# Mutating a minibinder against a bacterial acetyltransferase

The target is a bacterial acetyltransferase. Its binding site is a mostly helical surface bordered by loops, where hydrophobic side chains lie among polar and acidic ones.

Target sequence: MRLPASPRYLEMHVHVRKAHSDDQIQLFPLVSDFATSFLPDPSAFAKAFVQILQQDDAALLVAVHDSHLVGYCLAFDHFTFYANGRVTWVEEIMVQPALRRKGIGHMLMKEAEAWATTRSSKLVALATRRASEFYARISYAESAIYFRKILE

Starting binder, 82 residues long: PSRAARALQALLDALLRSTGEDNTEVYAALREAIAAVPNKKRRNAVAFILHVFEEIPDVKPHLPPARIVVRTILDEVLEEDQ

Backbone model:
Amino acid sequence: MRLPASPRYLEMHVHVRKAHSDDQIQLFPLVSDFATSFLPDPSAFAKAFVQILQQDDAALLVAVHDSHLVGYCLAFDHFTFYANGRVTWVEEIMVQPALRRKGIGHMLMKEAEAWATTRSSKLVALATRRASEFYARISYAESAIYFRKILE
Amino acid sequence: PSRAARALQALLDALLRSTGEDNTEVYAALREAIAAVPNKKRRNAVAFILHVFEEIPDVKPHLPPARIVVRTILDEVLEEDQ
């Protein structure tokens, strides 16, 4: 619960939290706004949202400004042999374009790293087609090339 | 104002009046907005609100986020109409 502060402080405050069930209505357009390869399907989205909220090995984080969702981060962890333990994979991260370069992406990644730490993950990893400078500034190193094949 | 702007305003007004007990007015406004909004992503966002309301036993906790989404889309459409 956030206590009231001066109107100006509240208007400038962004915080990150885990998603709740009533976030799905605002989250759907965020996912849709930046989809390029797949158009989100309402039924498939709703099913995935419910499943993700119930999974212990998933973290769905939202960035909130004045009750508006302005970004999100979806991360999963899983055991691996190569890391001698769990690794955390950031599957999706998005910040509304108008609010980029204001530290929101870093706040989302910090909370994902905090979650990974509570899970005893050995590392946090992601694939990105762009923004490598952003991740380098927050101490991520380039590691491997990401390949995908769309299955029909 | 455009048909989309009028439909979205009517939807926002219906959402603001709603207590979640009788959703007849809100459902009608959602369907009209879906019909009136030409942009596919915006139309899909409104359609998702309808999808959620039809699947959930209690609409009330979802009324505030629905108002936010509809207000956002309405503001964008009004800006483009100028």

All structures here are computed, and each verdict on binding is a prediction from the modelled interface, not a measurement. The binder meets the site with helices 3 and 4. Each round mutates the incumbent, the best binder so far.

## Round 1: Pro65 to Gly

Problem: Pro65, in helix 4, rests against target Ile25. What does removing its ring do?

Solution: Binding is predicted to improve, and Gly65 is carried forward. It only grazes target Ile25 and Gln26, and binder Lys41 loses its hydrogen bond to the target Ser32 backbone. A smaller residue may let the helix settle more comfortably.

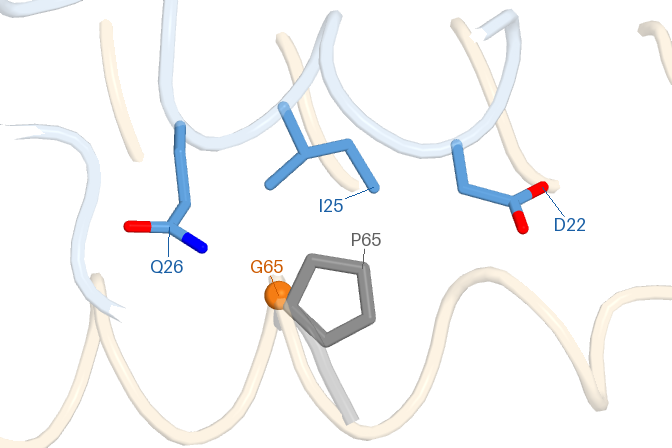
Pro65 to Gly, with the old residue gray, the new orange, and target Asp22, Ile25 and Gln26 blue. Throughout, dashed lines are the polar contacts of just the one model drawn; some don't hold up in repeat predictions, and the text doesn't count them.

## Round 2: Gly65 to Tyr, Ala66 to Tyr

Problem: Gly65 grazes target Ile25 and Gln26, and neighboring Ala66 touches that isoleucine. How do two aromatic rings fare here?

Solution: The predicted loss is large, so the incumbent stays. The model finds no reliable placement, perhaps because the helix lies too close to the target for rings.

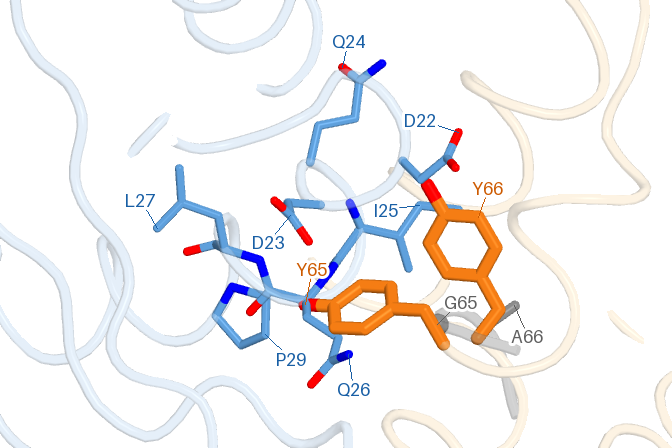
Gly65 to Tyr and Ala66 to Tyr, overlaid on the incumbent's pose near target Ile25 and Gln26.

## Round 3: Phe48 to Tyr, Val52 to Ile

Problem: In helix 3, Phe48 nestles among target Gln24, Ile25, Phe28, Pro42, Phe45 and Ala46, while Val52 meets target Gln24 and Ile25. What if each grows slightly?

Solution: Predicted binding hardly moves, and neither mutation is kept. Both residues retain their partners, and Tyr48 adds a hydrogen bond to target Gln24, which may merely repay the cost of taking its hydroxyl from water.

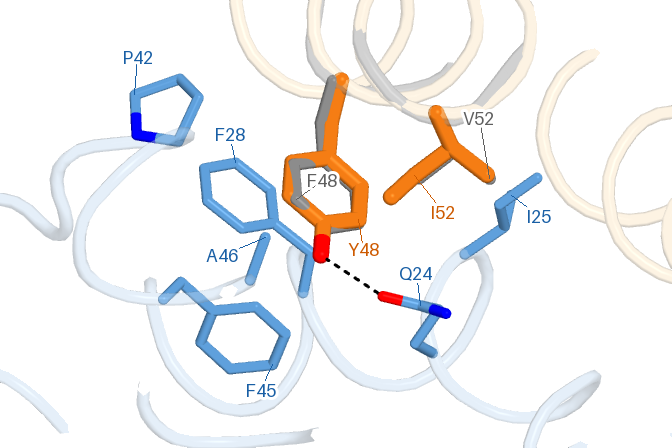
Phe48 to Tyr and Val52 to Ile beside target Gln24, Ile25 and Phe28.

## Round 4: Lys41 to Gly

Problem: Lys41, in helix 3, forms a salt bridge with target Asp33. What happens without its side chain?

Solution: The variant is far less likely to bind, by the model, and is dropped. No dependable pose emerges. Losing the charge pair probably matters, and glycine may also loosen the helix.

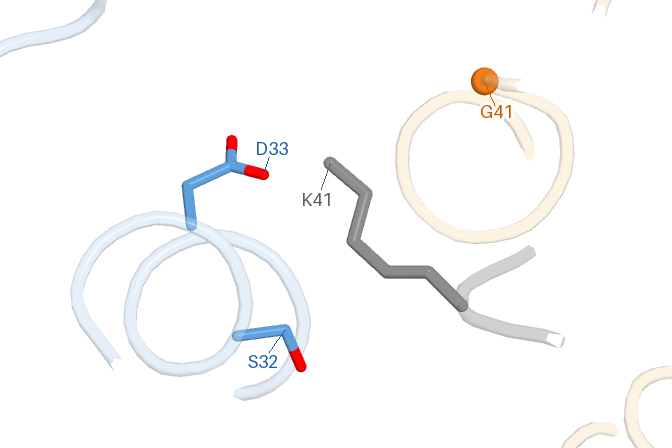
Lys41 to Gly, overlaid on the incumbent's pose near target Ser32 and Asp33.

## Round 5: Ile49 to Phe, Phe53 to Val

Problem: Both helix 3 residues lean on target Ile25. Can the aromatic and branched shapes trade places?

Solution: This is a much poorer predicted binder, and the incumbent stands. Phe49 still reaches target Ile25, but Val53 makes no lasting contact and binder Val52 loses target Gln24. Shape seems to matter as well as hydrophobicity.

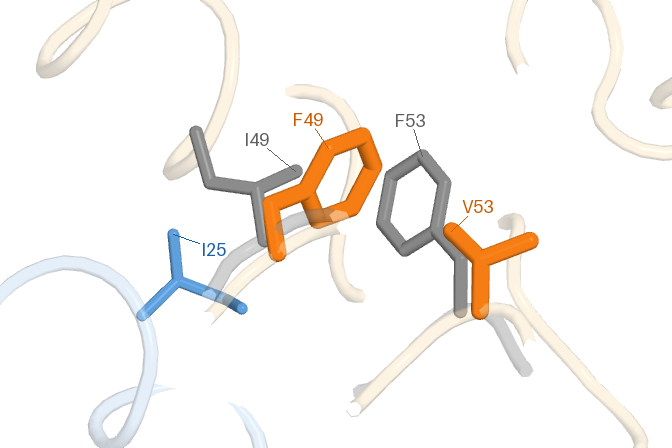
Ile49 to Phe and Phe53 to Val around target Ile25.

## Round 6: Pro64 to Glu, Ile73 to Phe

Problem: Neither helix 4 residue consistently touches the target. Does mutating them matter?

Solution: The pair brings a predicted gain and is kept. Glu64 stays off the target, while Phe73 brushes target Pro29. Binder Asn44 gains a hydrogen bond to the target Pro40 backbone, and binder Ala45 meets target Phe28. The binder may sit differently, though neither mutation can be credited alone.

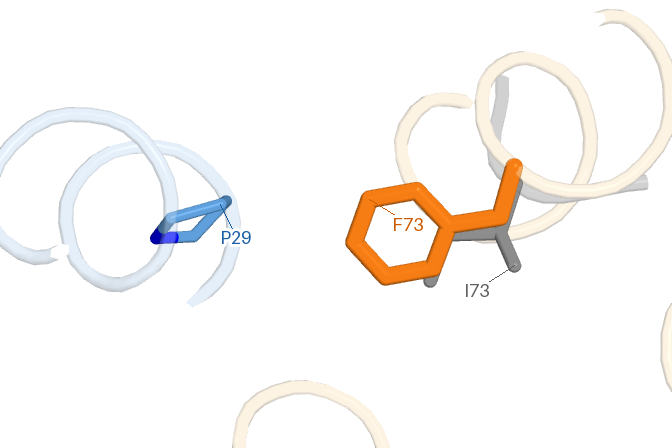
Ile73 to Phe near target Pro29.

## Round 7: Asn44 to Phe, Val69 to Pro

Problem: Besides its hydrogen bond, Asn44 in helix 3 touches target Phe28 and Pro42. Val69 in helix 4 contacts target Ile25, Gln26 and Pro29. What follows from replacing both?

Solution: The predicted effect is strongly negative, and neither is kept. The model cannot settle on a pose. Phenylalanine's side chain cannot supply that hydrogen bond, and proline may distort helix 4.

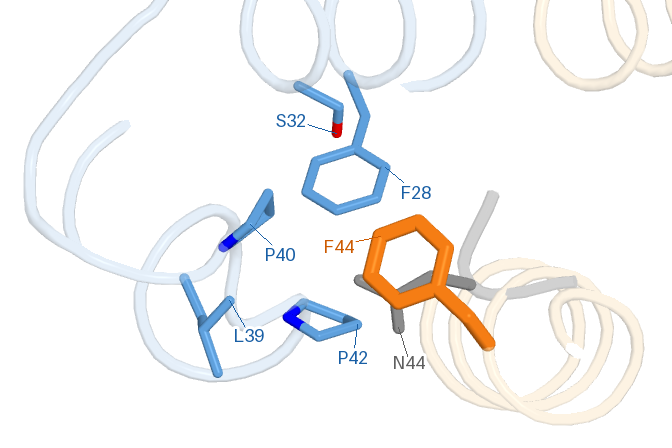
Asn44 to Phe with target Phe28, Pro40 and Pro42.

## Round 8: Lys40 to Arg

Problem: Lys40, in helix 3, lies against target Leu39. Does another positive side chain change anything?

Solution: The prediction is essentially level, so Lys40 stays. Arginine keeps the contact, probably because either carbon chain can cover a leucine. Binder Val69 loses target Pro29.

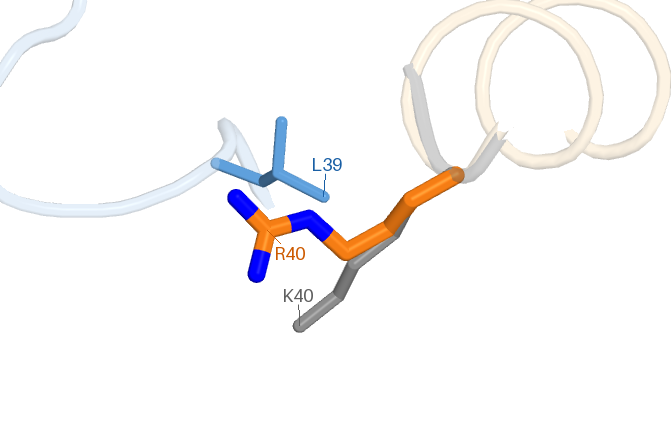
Lys40 to Arg beside target Leu39.

## Round 9: Ile49 to Val

Problem: Ile49 touches target Ile25. What does trimming one carbon do?

Solution: The model rates the two alike, and Ile49 remains. Valine appears long enough, since it keeps the contact. Binder Lys41 regains its salt bridge to target Asp33, while binder Val69 loses target Pro29.

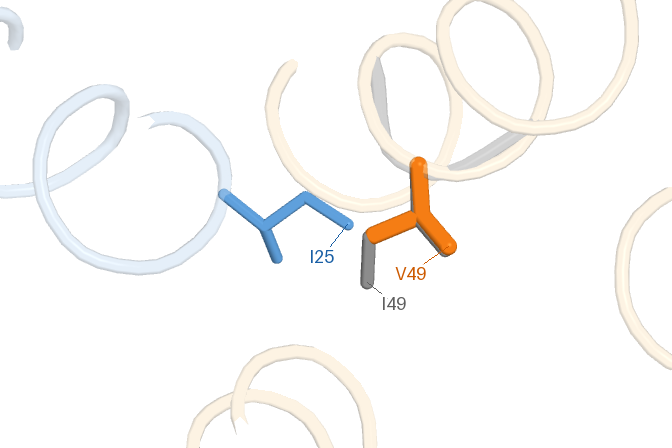
Ile49 to Val beside target Ile25.

## Round 10: Gly65 to Tyr, Ala66 to Val

Problem: Gly65 skims target Ile25 and Gln26, and Ala66 rests on the former. What if tyrosine is paired with valine here?

Solution: The pair is predicted to impair binding severely and is discarded. Again no placement is convincing. Tyr65, shared with round 2, is a likely source of crowding but is not tested alone.

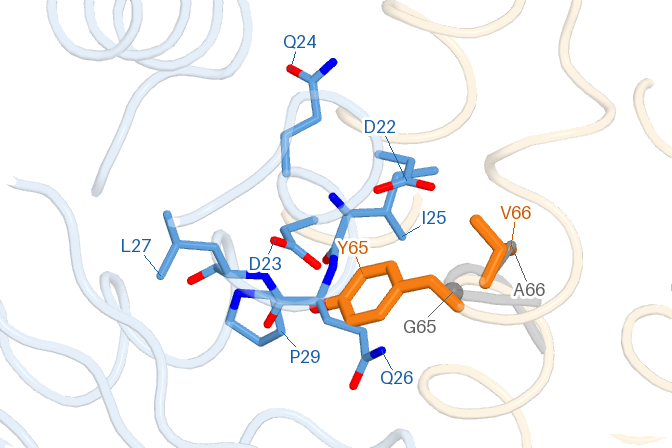
Gly65 to Tyr and Ala66 to Val, overlaid on the incumbent's pose near target Ile25 and Gln26.

## Round 11: His51 to Val

Problem: His51, in helix 3, lies against target Pro42 and Ser43. How does a small hydrophobic residue compare?

Solution: There is no clear predicted change, and His51 stays. Valine only brushes target Pro42 and Ala46, and binder Asn44 loses its hydrogen bond to target Pro40. Neither the ring nor that bond appears essential.

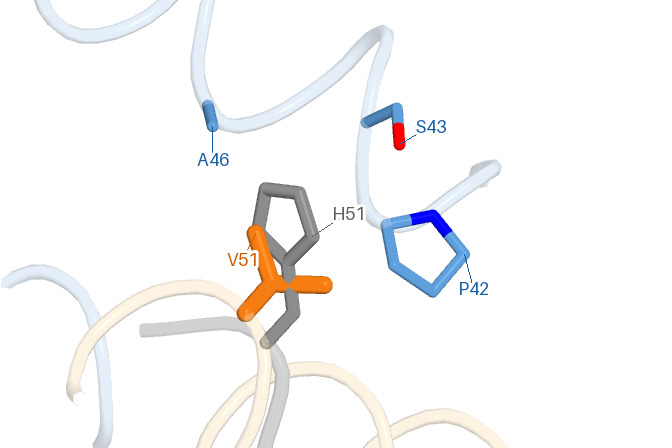
His51 to Val near target Pro42, Ser43 and Ala46.

## Round 12: Phe48 to Arg, Pro61 to Thr

Problem: Phe48 fills the patch around target Phe28 and Phe45, while Pro61 in helix 4 grazes target Asp22. What do polar replacements do?

Solution: A large predicted loss leaves the incumbent in place. No trustworthy pose results. Burying arginine's charge among hydrophobic residues is a plausible cause, although Thr61 may contribute.

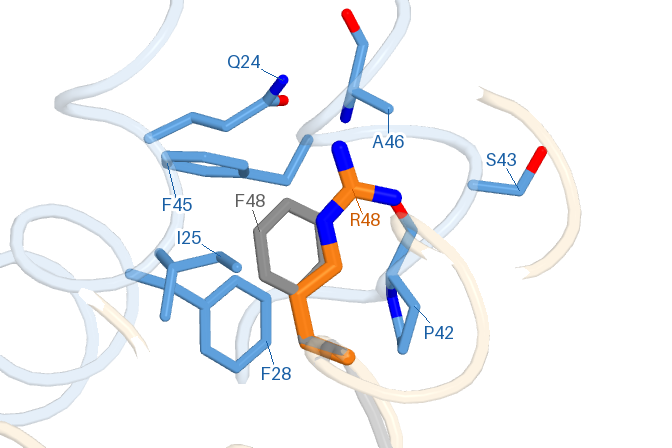
Phe48 to Arg, overlaid on the incumbent's pose among target Ile25, Phe28 and Phe45.

## Round 13: His62 to Asn, Ala66 to Leu

Problem: In helix 4, both residues touch target Ile25, and His62 also meets target Asp22. What if one shrinks and the other grows?

Solution: By the model, binding becomes much less likely, and both mutations are dropped. Both residues still touch target Ile25, but Asn62 loses target Asp22. Despite added contacts at target Leu39 and Pro29, binder Phe48, Ile49 and Val52 lose target Ala46, Ile25 and Gln24, respectively. Leucine may be propping the interface open.

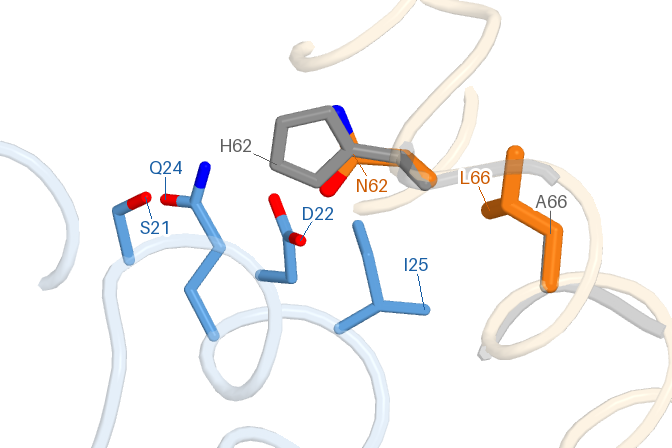
His62 to Asn and Ala66 to Leu near target Asp22 and Ile25.

## Round 14: His51 to Leu

Problem: His51 contacts target Pro42 and Ser43. How does leucine fare in its place?

Solution: The predicted effect is neutral, so histidine remains. Leucine keeps both contacts, while binder Asn44 again loses its hydrogen bond. Position 51 appears tolerant.

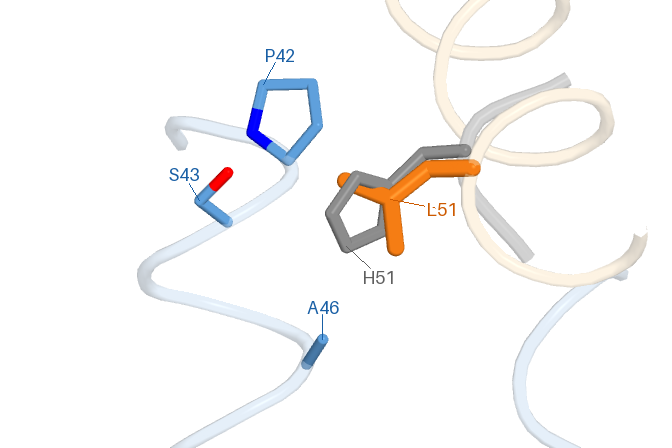
His51 to Leu near target Pro42, Ser43 and Ala46.

## Round 15: Tyr27 to Lys, Phe48 to Tyr

Problem: Tyr27, in helix 2, has no lasting target contact, while Phe48 occupies the hydrophobic patch beside target Gln24. What does this pairing do?

Solution: It gives a better predicted binder, which becomes the incumbent. Tyr48 keeps the ring's contacts and hydrogen-bonds to target Gln24, while Lys27 stays off the target. Binder Lys41 regains its salt bridge, binder His62 trades target Ile25 for Gln24, and binder Phe53 and Val69 lose target Ile25 and Pro29, respectively. The same hydrogen bond accompanies no gain in round 3, so the contacts alone do not explain this result.

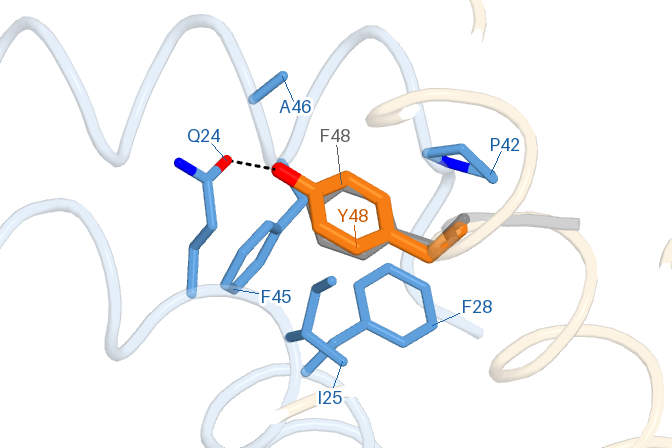
Phe48 to Tyr among target Gln24, Phe28 and Phe45.

## Round 16: Ala66 to Tyr, Val69 to Tyr

Problem: Both residues rest on target Ile25, and Val69 also meets target Gln26. How do tyrosines suit this face of helix 4?

Solution: Predicted binding falls sharply, and the incumbent holds. The model cannot place the variant reliably, again suggesting too little room.

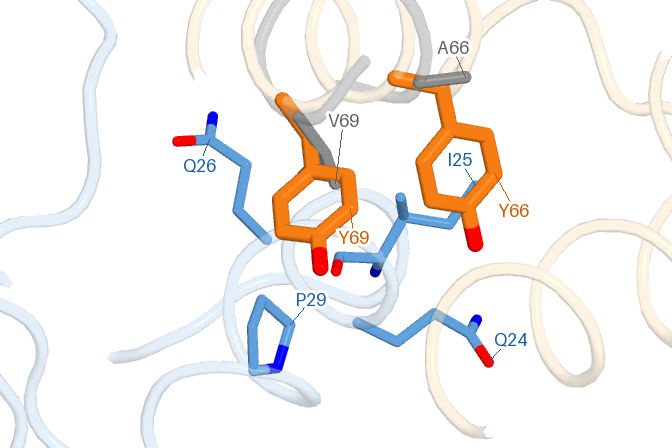
Ala66 to Tyr and Val69 to Tyr, overlaid on the incumbent's pose near target Ile25, Gln26 and Pro29.

## Round 17: Val52 to Met, Ile68 to Lys

Problem: Val52 touches target Gln24 and Ile25. Ile68, in helix 4, meets the target's Gln26, Ser67 and His68. What do longer, flexible chains do?

Solution: They are predicted to impair binding greatly and are not kept. Both retain their partners, but binder Asn44 loses target Phe28 and Pro40, and binder Tyr48 loses target Ile25. The extra length may displace helix 3.

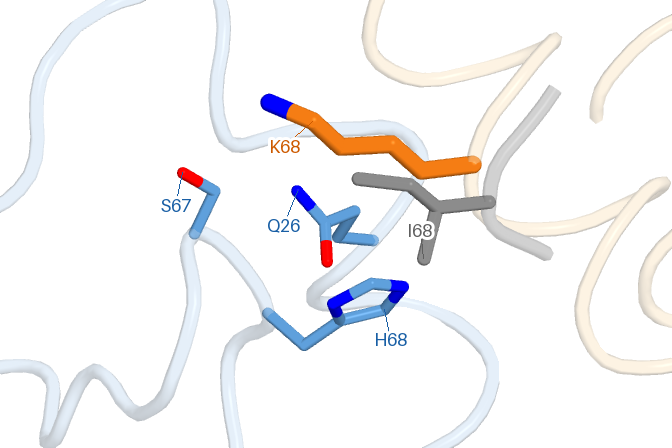
Ile68 to Lys beside target Gln26, Ser67 and His68.

## Round 18: Asn44 to Phe, Ala45 to Ile

Problem: Both helix 3 residues touch target Phe28. Asn44 also contacts target Leu39 and hydrogen-bonds to the target Pro40 backbone. What does more hydrophobic bulk do?

Solution: The result is a large predicted loss, and the incumbent stays. Phe44 touches target Phe28 and Pro40 without the hydrogen bond, and Ile45 shifts to target Pro29. Binder Tyr48 loses target Ile25 and Ala46, and binder Val52 loses target Gln24, suggesting that the bulk lifts the helix.

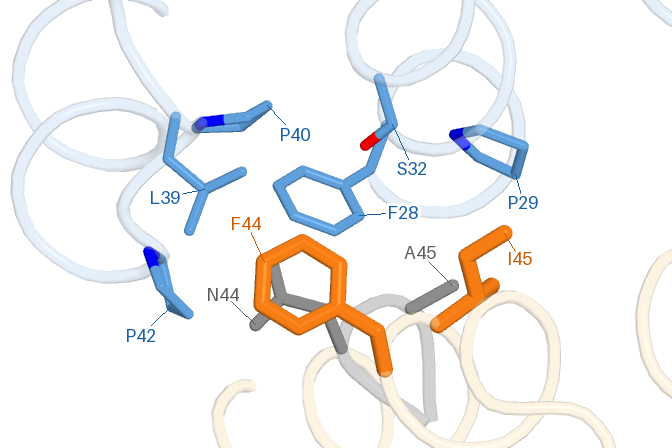
Asn44 to Phe and Ala45 to Ile near target Phe28, Pro29 and Pro40.

## What this target wants

The best design, from round 15, is a far better predicted binder than the start. It carries Tyr27 to Lys, Phe48 to Tyr, Pro64 to Glu, Pro65 to Gly and Ile73 to Phe.

Final sequence: PSRAARALQALLDALLRSTGEDNTEVKAALREAIAAVPNKKRRNAVAYILHVFEEIPDVKPHLEGARIVVRTFLDEVLEEDQ

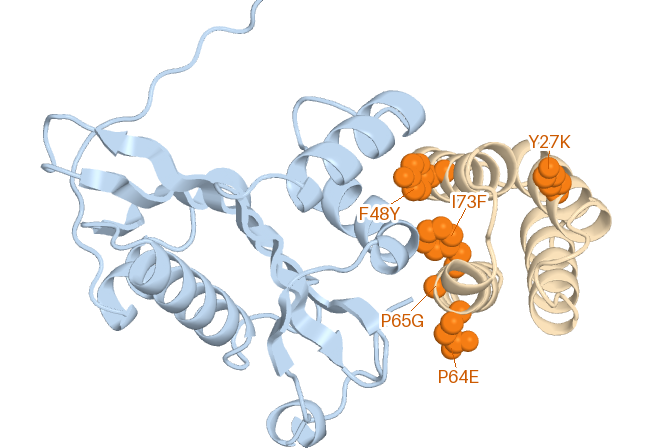
The final complex, with the target pale blue, the binder pale orange and side chains that differ from the start as orange spheres.

On binder helix 3, the predictions favor an aromatic ring at 48 in the target's hydrophobic patch, lysine at 41 opposite target Asp33, and compact Asn44 and Ala45 beside target Phe28. Branched hydrophobic residues at binder positions 49, 52 and 69 surround target Ile25, while binder Ile68 reaches target Ser67 and His68. Helix 4 fares best with glycine at 65 and alanine at 66. Binder positions 40 and 51 tolerate the replacements tried.

The predictions disfavor glycine at binder position 41. They also argue against charge at 48, proline at 69, long flexible chains at 52 and 68, and bulk at 44, 45, 65, 66 or 69, though these warnings rest on paired mutations.